User: How can a nanobody grip a surface where hydrophobic side chains lie among charged ones, covering the former without stranding the latter away from water? The site is on a DUF1330 domain-containing protein from Alphaproteobacteria.

Target: MTAHVIVIAKPDPGKAAGAKKYAESVQPLLKAAGVAPKLKGPIVETLAGKSSPATALVLEFPDHAAAKAFFEQEAYQDLIPLRDDSFLHMEIHILGPSA

Starting nanobody: QVQLQESGGGLVQAGGSLRLSCAASGRIPDLFLMGWYRQAPGKEREFVATILDGDITNYADSVKGRFTISRDNAKNTVYLQMNSLKPEDTAVYYCAATNLWLAIDLSPNEAYYSYWGQGTQVTVSS

In silico complex, binder last:
């Protein structure tokens, strides 16, 4: 059963170089894992909510274990300090199966 | 190894129109965001327009309603239709692109773009 990961994020405008480097590092890791975005794009309008996220993604993994393993791998873990420094908001959730 | 090449610049009278093109060549990844920036003499480079895959566009206030960005994904080409040109539109126009889709927004922040063209001169005479 494929698994989906939703990412909701807002780069820090003052850290654009860091956000860029994060994306440059993570996109090849996703490609090596055979993962392409199911949906990707900037958020053009927020209809409700207190945060002002800038981008949303839906990533499709072969299964839940593959999604967990991707984020647990050392190559991704090494990027967490850069991620945390470069983004004002970052949520990464593994979604349950579709109803 | 993406190379961007602008064309269509030139000299035009105020009130006239020009259409710029920018073709991507080389080993091209899936380009996510493409856009146009411009730099007038003695000024910092400034945002003009961007386009995503599809119809999502963003424009600088100074060009909104006069310029139209469009994209032909089959040709890896982005266009800028410039109508009602004014002398203040005189600048070198640069094409920009990125294949980065993770955590990027419709920000005019040029730091997000990985690939830049050499520029094409647009001169609008009064």
């Amino acid at each position: 059963m494929t698994a989906h990961v939703i990412v909701i994020a807002k780069p820090d405008p003052g850290k654009a170089a860091g956000a860029k480097k994060y994306a440059e590092s993570v996109q090849p890791l996703l490609k090596a894992a055979g993962v392409a975005p199911k949906l990707k794009g900037p958020i053009v309008e927020t209809l409700a909510g207190k945060s002002s996220p800038a981008t949303a993604l839906v990533l499709e993994f072969p299964d839940h274990a593959a999604a967990k393993a991707f984020f647990e791998q050392e190559a991704y873990q090494d990027l967490i300090p850069l991620r945390d420094d470069s983004f004002l908001h970052m949520e990464i959730h593994i979604l349950g199966p579709s109803a | 190894q993406v190379q961007l090449q602008e064309s269509g610049g030139g000299l035009v009278q105020a009130g006239g129109s020009l259409r710029l093109s920018c073709a991507a060549s080389g080993r091209i990844p899936d380009l996510f965001l493409m856009g146009w920036y411009r730099q007038a003499p003695g000024k910092e480079r400034e945002f003009v327009a961007t386009i995503l895959d599809g119809d999502i566009t963003n424009y600088a206030d100074s060009v909104k309603g006069r310029f139209t960005i469009s994209r032909d994904n089959a040709k890896n080409t982005v266009y800028l239709q410039m109508n009602s040109l004014k002398p203040e539109d005189t600048a070198v126009y640069y094409c920009a692109a990125t294949n980065l889709w993770l955590a990027i927004d419709l920000s005019p922040n040029e730091a997000y773009y990985s690939y830049w063209g050499q520029g094409t001169q647009v001169t609008v005479s009064s």

Expert: It has to match both shape and polarity across helices, strands and loops. Every structure and binding outcome here is computed, a model's judgement of the interface rather than a measurement. Numbering is sequential along each chain, without an antibody scheme. Each trial makes substitutions in the incumbent, the best binder so far.

User: D105F would impair recognition of the target. True?

Expert: True; predicted recognition is far worse. Binder D105, in CDR3, rests against target A54, whereas phenylalanine reaches T55, A56 and L57. The pose shifts, and binder L102 loses target L57, suggesting that the ring displaces existing packing.

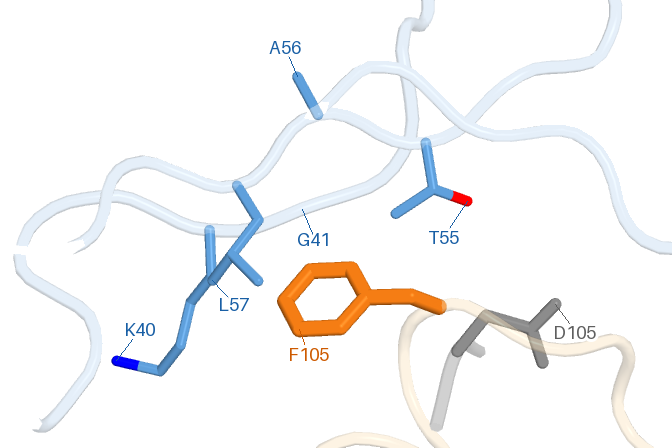
D105F near target T55, A56 and L57, with the old binder overlaid on the new pose, the old side chain gray, the new orange and target residues blue. Throughout, dashed lines are the polar contacts of just the one model drawn; the text follows the consensus of the predictions, so the two can differ.

User: Could F32S with L100Q give the binder a tighter hold?

Expert: No, a looser hold is predicted. Glutamine keeps leucine's contacts with target K20, A23 and E24, but serine gives up phenylalanine's packing against target K40. That loss may outweigh new polar contacts elsewhere, though neither substitution is tested alone.

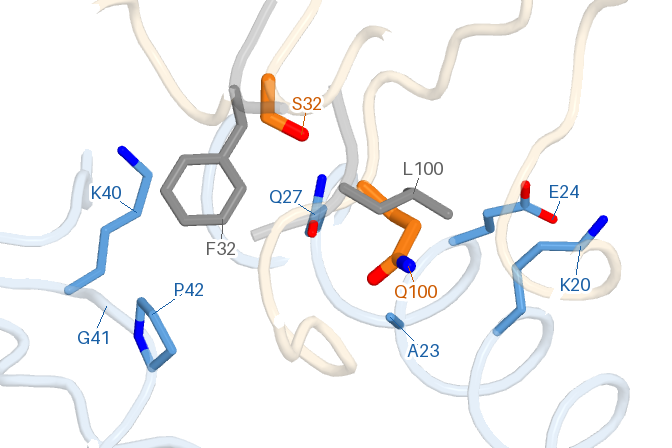
L100Q and F32S near target K20, A23, E24 and K40.

User: What verdict would you give Y113E?

Expert: Unfavourable; predicted binding falls sharply. Binder Y113 only grazes target K20, and the glutamate variant cannot be placed reliably, so contacts do not explain the drop.

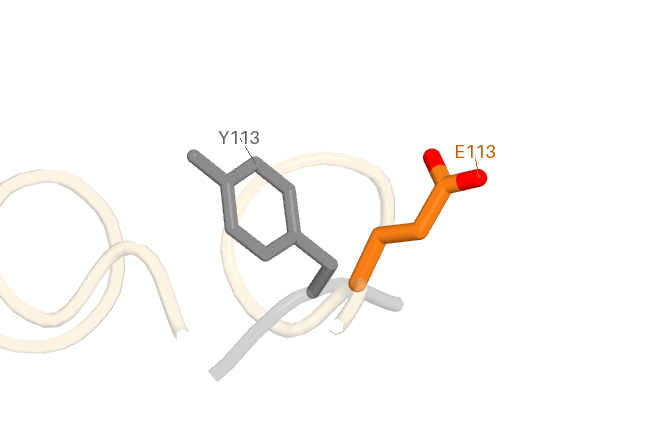
Y113E, with no target residue close enough to draw.

User: L52T would impair recognition. Is that so?

Expert: No; predicted recognition improves, making this the incumbent. Both side chains touch target P42 from CDR2, and neighbouring binder D53 gains a salt bridge to target K40. The smaller threonine may give those charges room to pair.

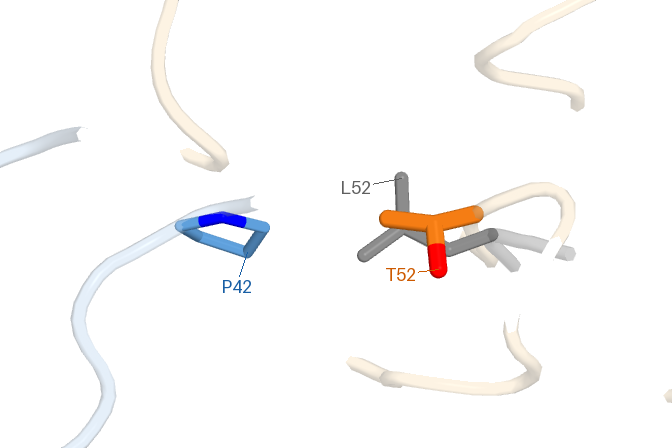
L52T beside target P42.

User: Could F32V with A111E tighten the hold?

Expert: Yes, the modelled hold is tighter, and both carry forward. Valine preserves packing against target K40. Where alanine only brushes target A16 and K20, glutamate lies against A16 and A17 and has a backbone hydrogen bond with K20. Binder W101 and I104 gain contacts while L102 loses some, and the credit cannot be divided between the substitutions.

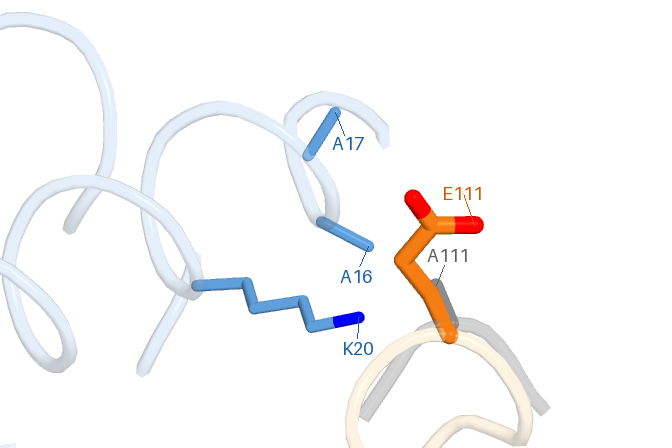
A111E near target A16, A17 and K20.

User: What is your verdict on A103L?

Expert: Favourable; predicted binding rises, giving a new incumbent. Binder A103 has no stable partner at this stage, while leucine reaches A19, K20 and A23 on a target helix, probably covering exposed nonpolar surface. Binder L102 also gains packing against target F87 and a backbone hydrogen bond to T55.

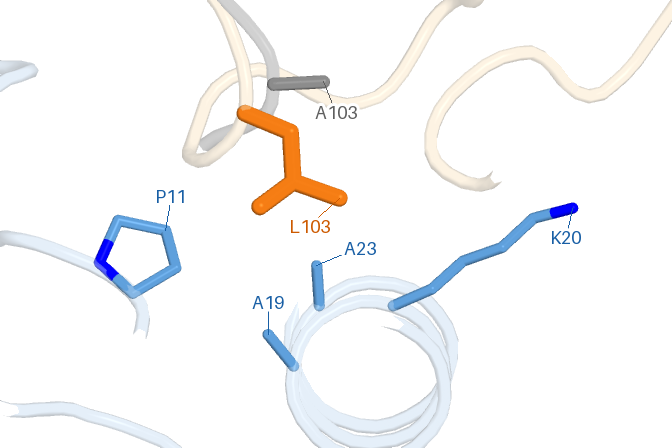
A103L near target A19, K20 and A23.

User: L103D with Y112F would impair recognition. True?

Expert: True, according to the prediction. Aspartate leaves leucine's helix contacts for target F87, while binder residue 112 trades target P11 and A16 for K20. Placing a charge beside nonpolar surface is plausibly costly, but the lost tyrosine hydroxyl could also matter.

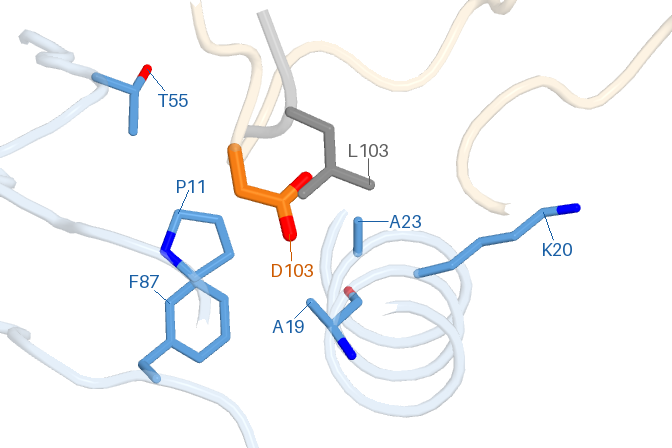
L103D near target A19, K20, A23 and F87.

User: Could L106V give a firmer grip?

Expert: No, the predicted grip is looser. Valine touches target P42 and V44 just as leucine does, but binder N109 loses target A16. The shorter, beta-branched side chain may seat the loop differently.

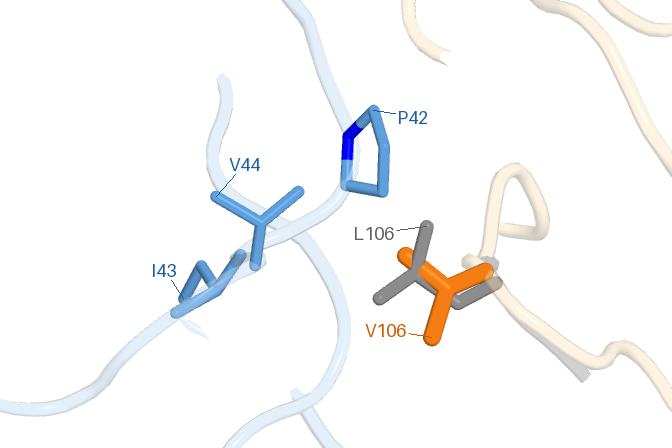
L106V beside target P42, I43 and V44.

User: How would you judge L100F?

Expert: Neutral; computed binding is flat, so the incumbent stays. The ring keeps leucine's contacts with target A23 and E24 and adds Q27, without evident benefit.

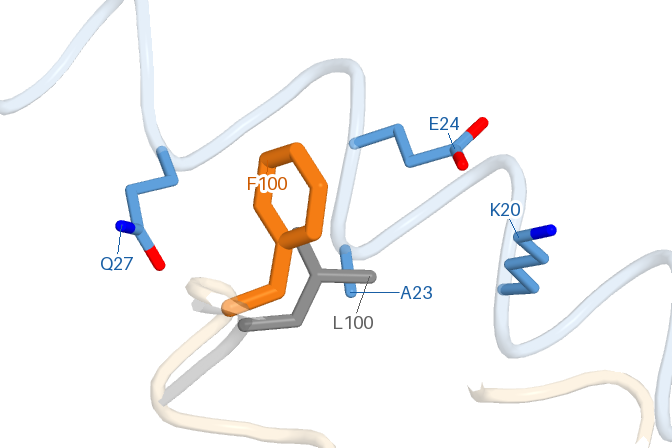
L100F near target A23, E24 and Q27.

User: V32Y with N109E would weaken recognition. True?

Expert: True; modelled recognition suffers. Tyrosine still meets target K40, and glutamate adds target P13 to asparagine's A16 contact. However, binder L102 loses target Y22 and its backbone hydrogen bond to T55, so either substitution may be disturbing the loop indirectly.

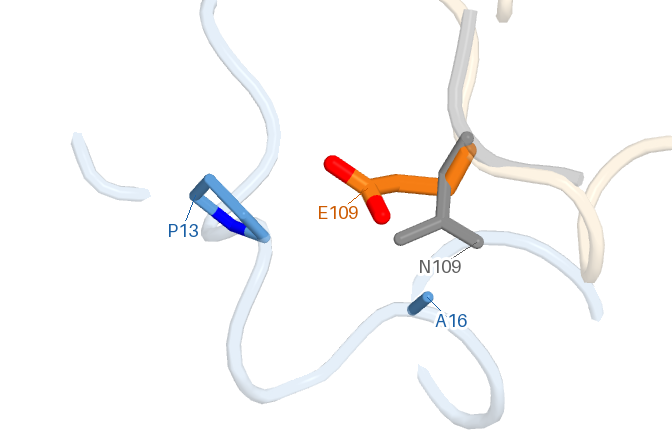
N109E near target P13 and A16.

User: Could Y113R strengthen the hold?

Expert: No, the expected hold stays similar, and tyrosine remains. Both residues have a backbone hydrogen bond with target K20, which evidently needs no aromatic ring. Given the earlier glutamate result, charge may matter here, although that trial uses a different incumbent.

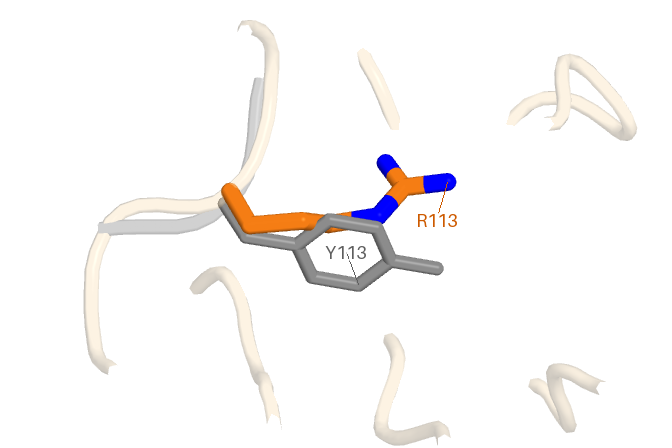
Y113R, with no target residue near enough to show.

User: What verdict do D53Q and E111Q get together?

Expert: Neutral; predicted binding is level, and neither is kept. Binder residue 53 exchanges its salt bridge to target K40 for a hydrogen bond, while residue 111 retains its contacts with target A16 and K20. Neutral amides apparently can stand in for this pair of acids.

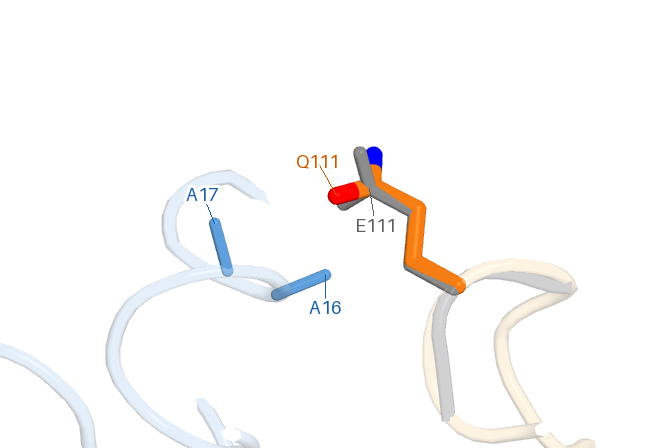
E111Q beside target A16 and A17.

User: L102S would impair recognition. Does that hold?

Expert: It does; predicted recognition declines. Leucine nestles against target Y22, L57 and F87 and has a backbone hydrogen bond to T55. Serine only skims A23, T55 and L57, probably leaving that hydrophobic patch poorly filled.

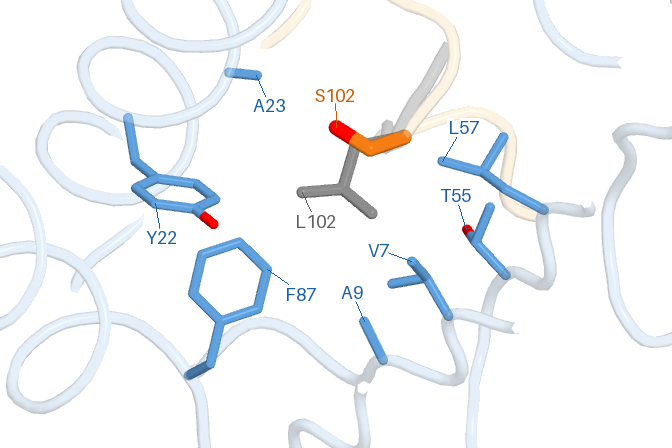
L102S among target Y22, T55, L57 and F87.

User: Could L103W give a tighter hold?

Expert: No, a far looser one is predicted. Tryptophan keeps target A19 and hydrogen bonds to its backbone, but swaps K20 and A23 for P11, T55 and F87. Binder L102 loses its own contacts with target T55 and F87, suggesting that the bulky ring crowds out its neighbour.

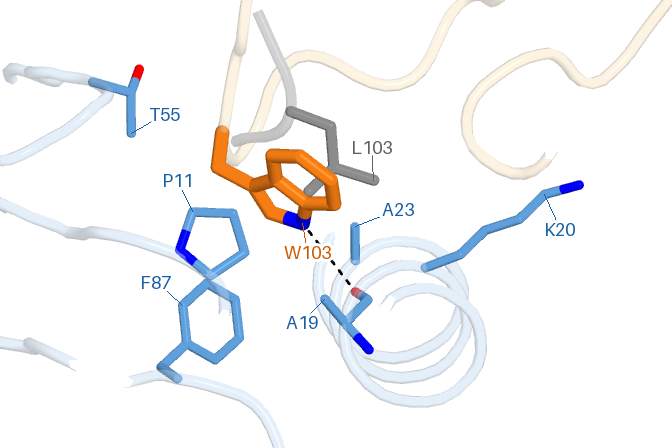
L103W near target P11, A19, T55 and F87.

User: How would you rate D53R with L106F?

Expert: Unfavourable; computed binding drops. Arginine forfeits the salt bridge to target K40 and finds no lasting partner, while phenylalanine keeps target V44 but loses P42. Charge repulsion and an ill-fitting ring are both plausible, and this trial cannot separate them.

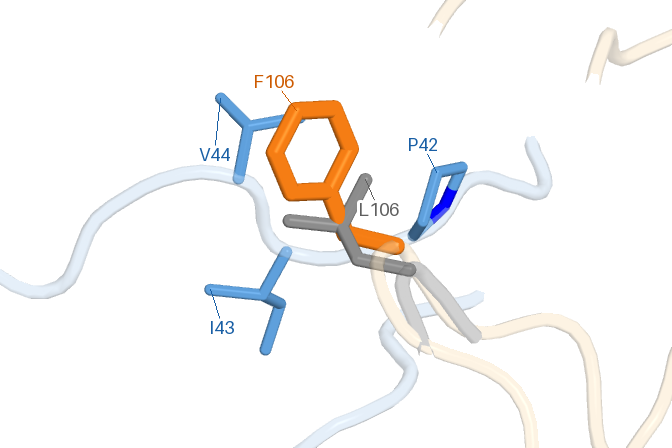
L106F beside target P42, I43 and V44.

User: L100Y would impair recognition. True?

Expert: Not true; predicted recognition stays steady, and leucine is retained. Tyrosine adds target Q27 to the contacts with A23 and E24, while binder E111 loses target A16. As with phenylalanine, this position seems to accept a ring without rewarding it.

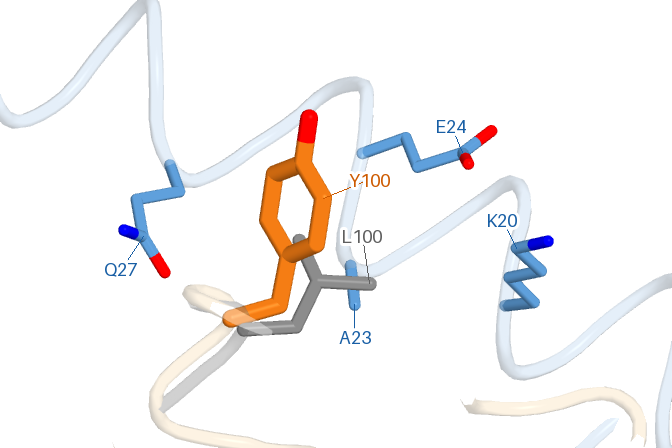
L100Y near target A23, E24 and Q27.

User: Which design comes out best, and what does this target want from a binder?

Expert: The best carries F32V, L52T, A103L and A111E, and its predicted binding is far better than the starting nanobody's.

Final nanobody: QVQLQESGGGLVQAGGSLRLSCAASGRIPDLVLMGWYRQAPGKEREFVATITDGDITNYADSVKGRFTISRDNAKNTVYLQMNSLKPEDTAVYYCAATNLWLLIDLSPNEEYYSYWGQGTQVTVSS

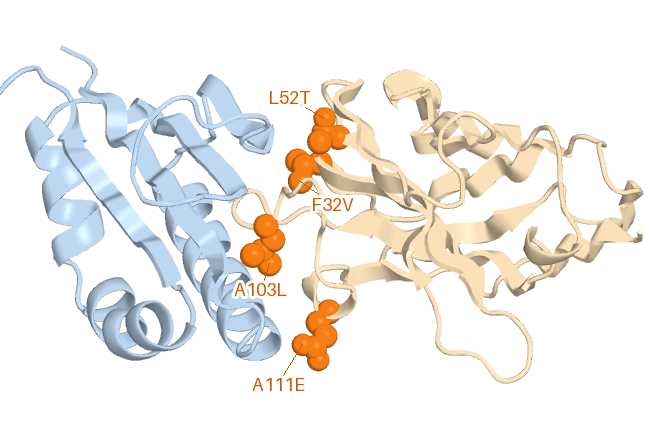
The whole final complex, with the target pale blue, the binder pale orange and side chains that differ from the start as orange spheres.

The predictions favour a hydrophobic CDR3 stretch secured by backbone hydrogen bonds. Leucine is the best residue tried at binder 102 against target Y22, L57 and F87, at 103 against target A19, K20 and A23, and at 106 against target P42 and V44. Binder W101 and I104 also pack broadly, with backbone bonds to target Q27 and T55 respectively, though neither is varied.

Around that core, they favour threonine at binder 52 and, on evidence from paired substitutions, valine at 32, an acid or amide at 53 facing target K40, and glutamate or glutamine at 111. Binder 100 accepts leucine, phenylalanine or tyrosine, and 113 tyrosine or arginine.

They disfavour shrinking binder 102 or 106, glutamate at 113 and, less certainly, aspartate at 103 or arginine at 53. They strongly disfavour tryptophan at 103 and phenylalanine at 105, where the rings appear to gain contacts at their neighbours' expense.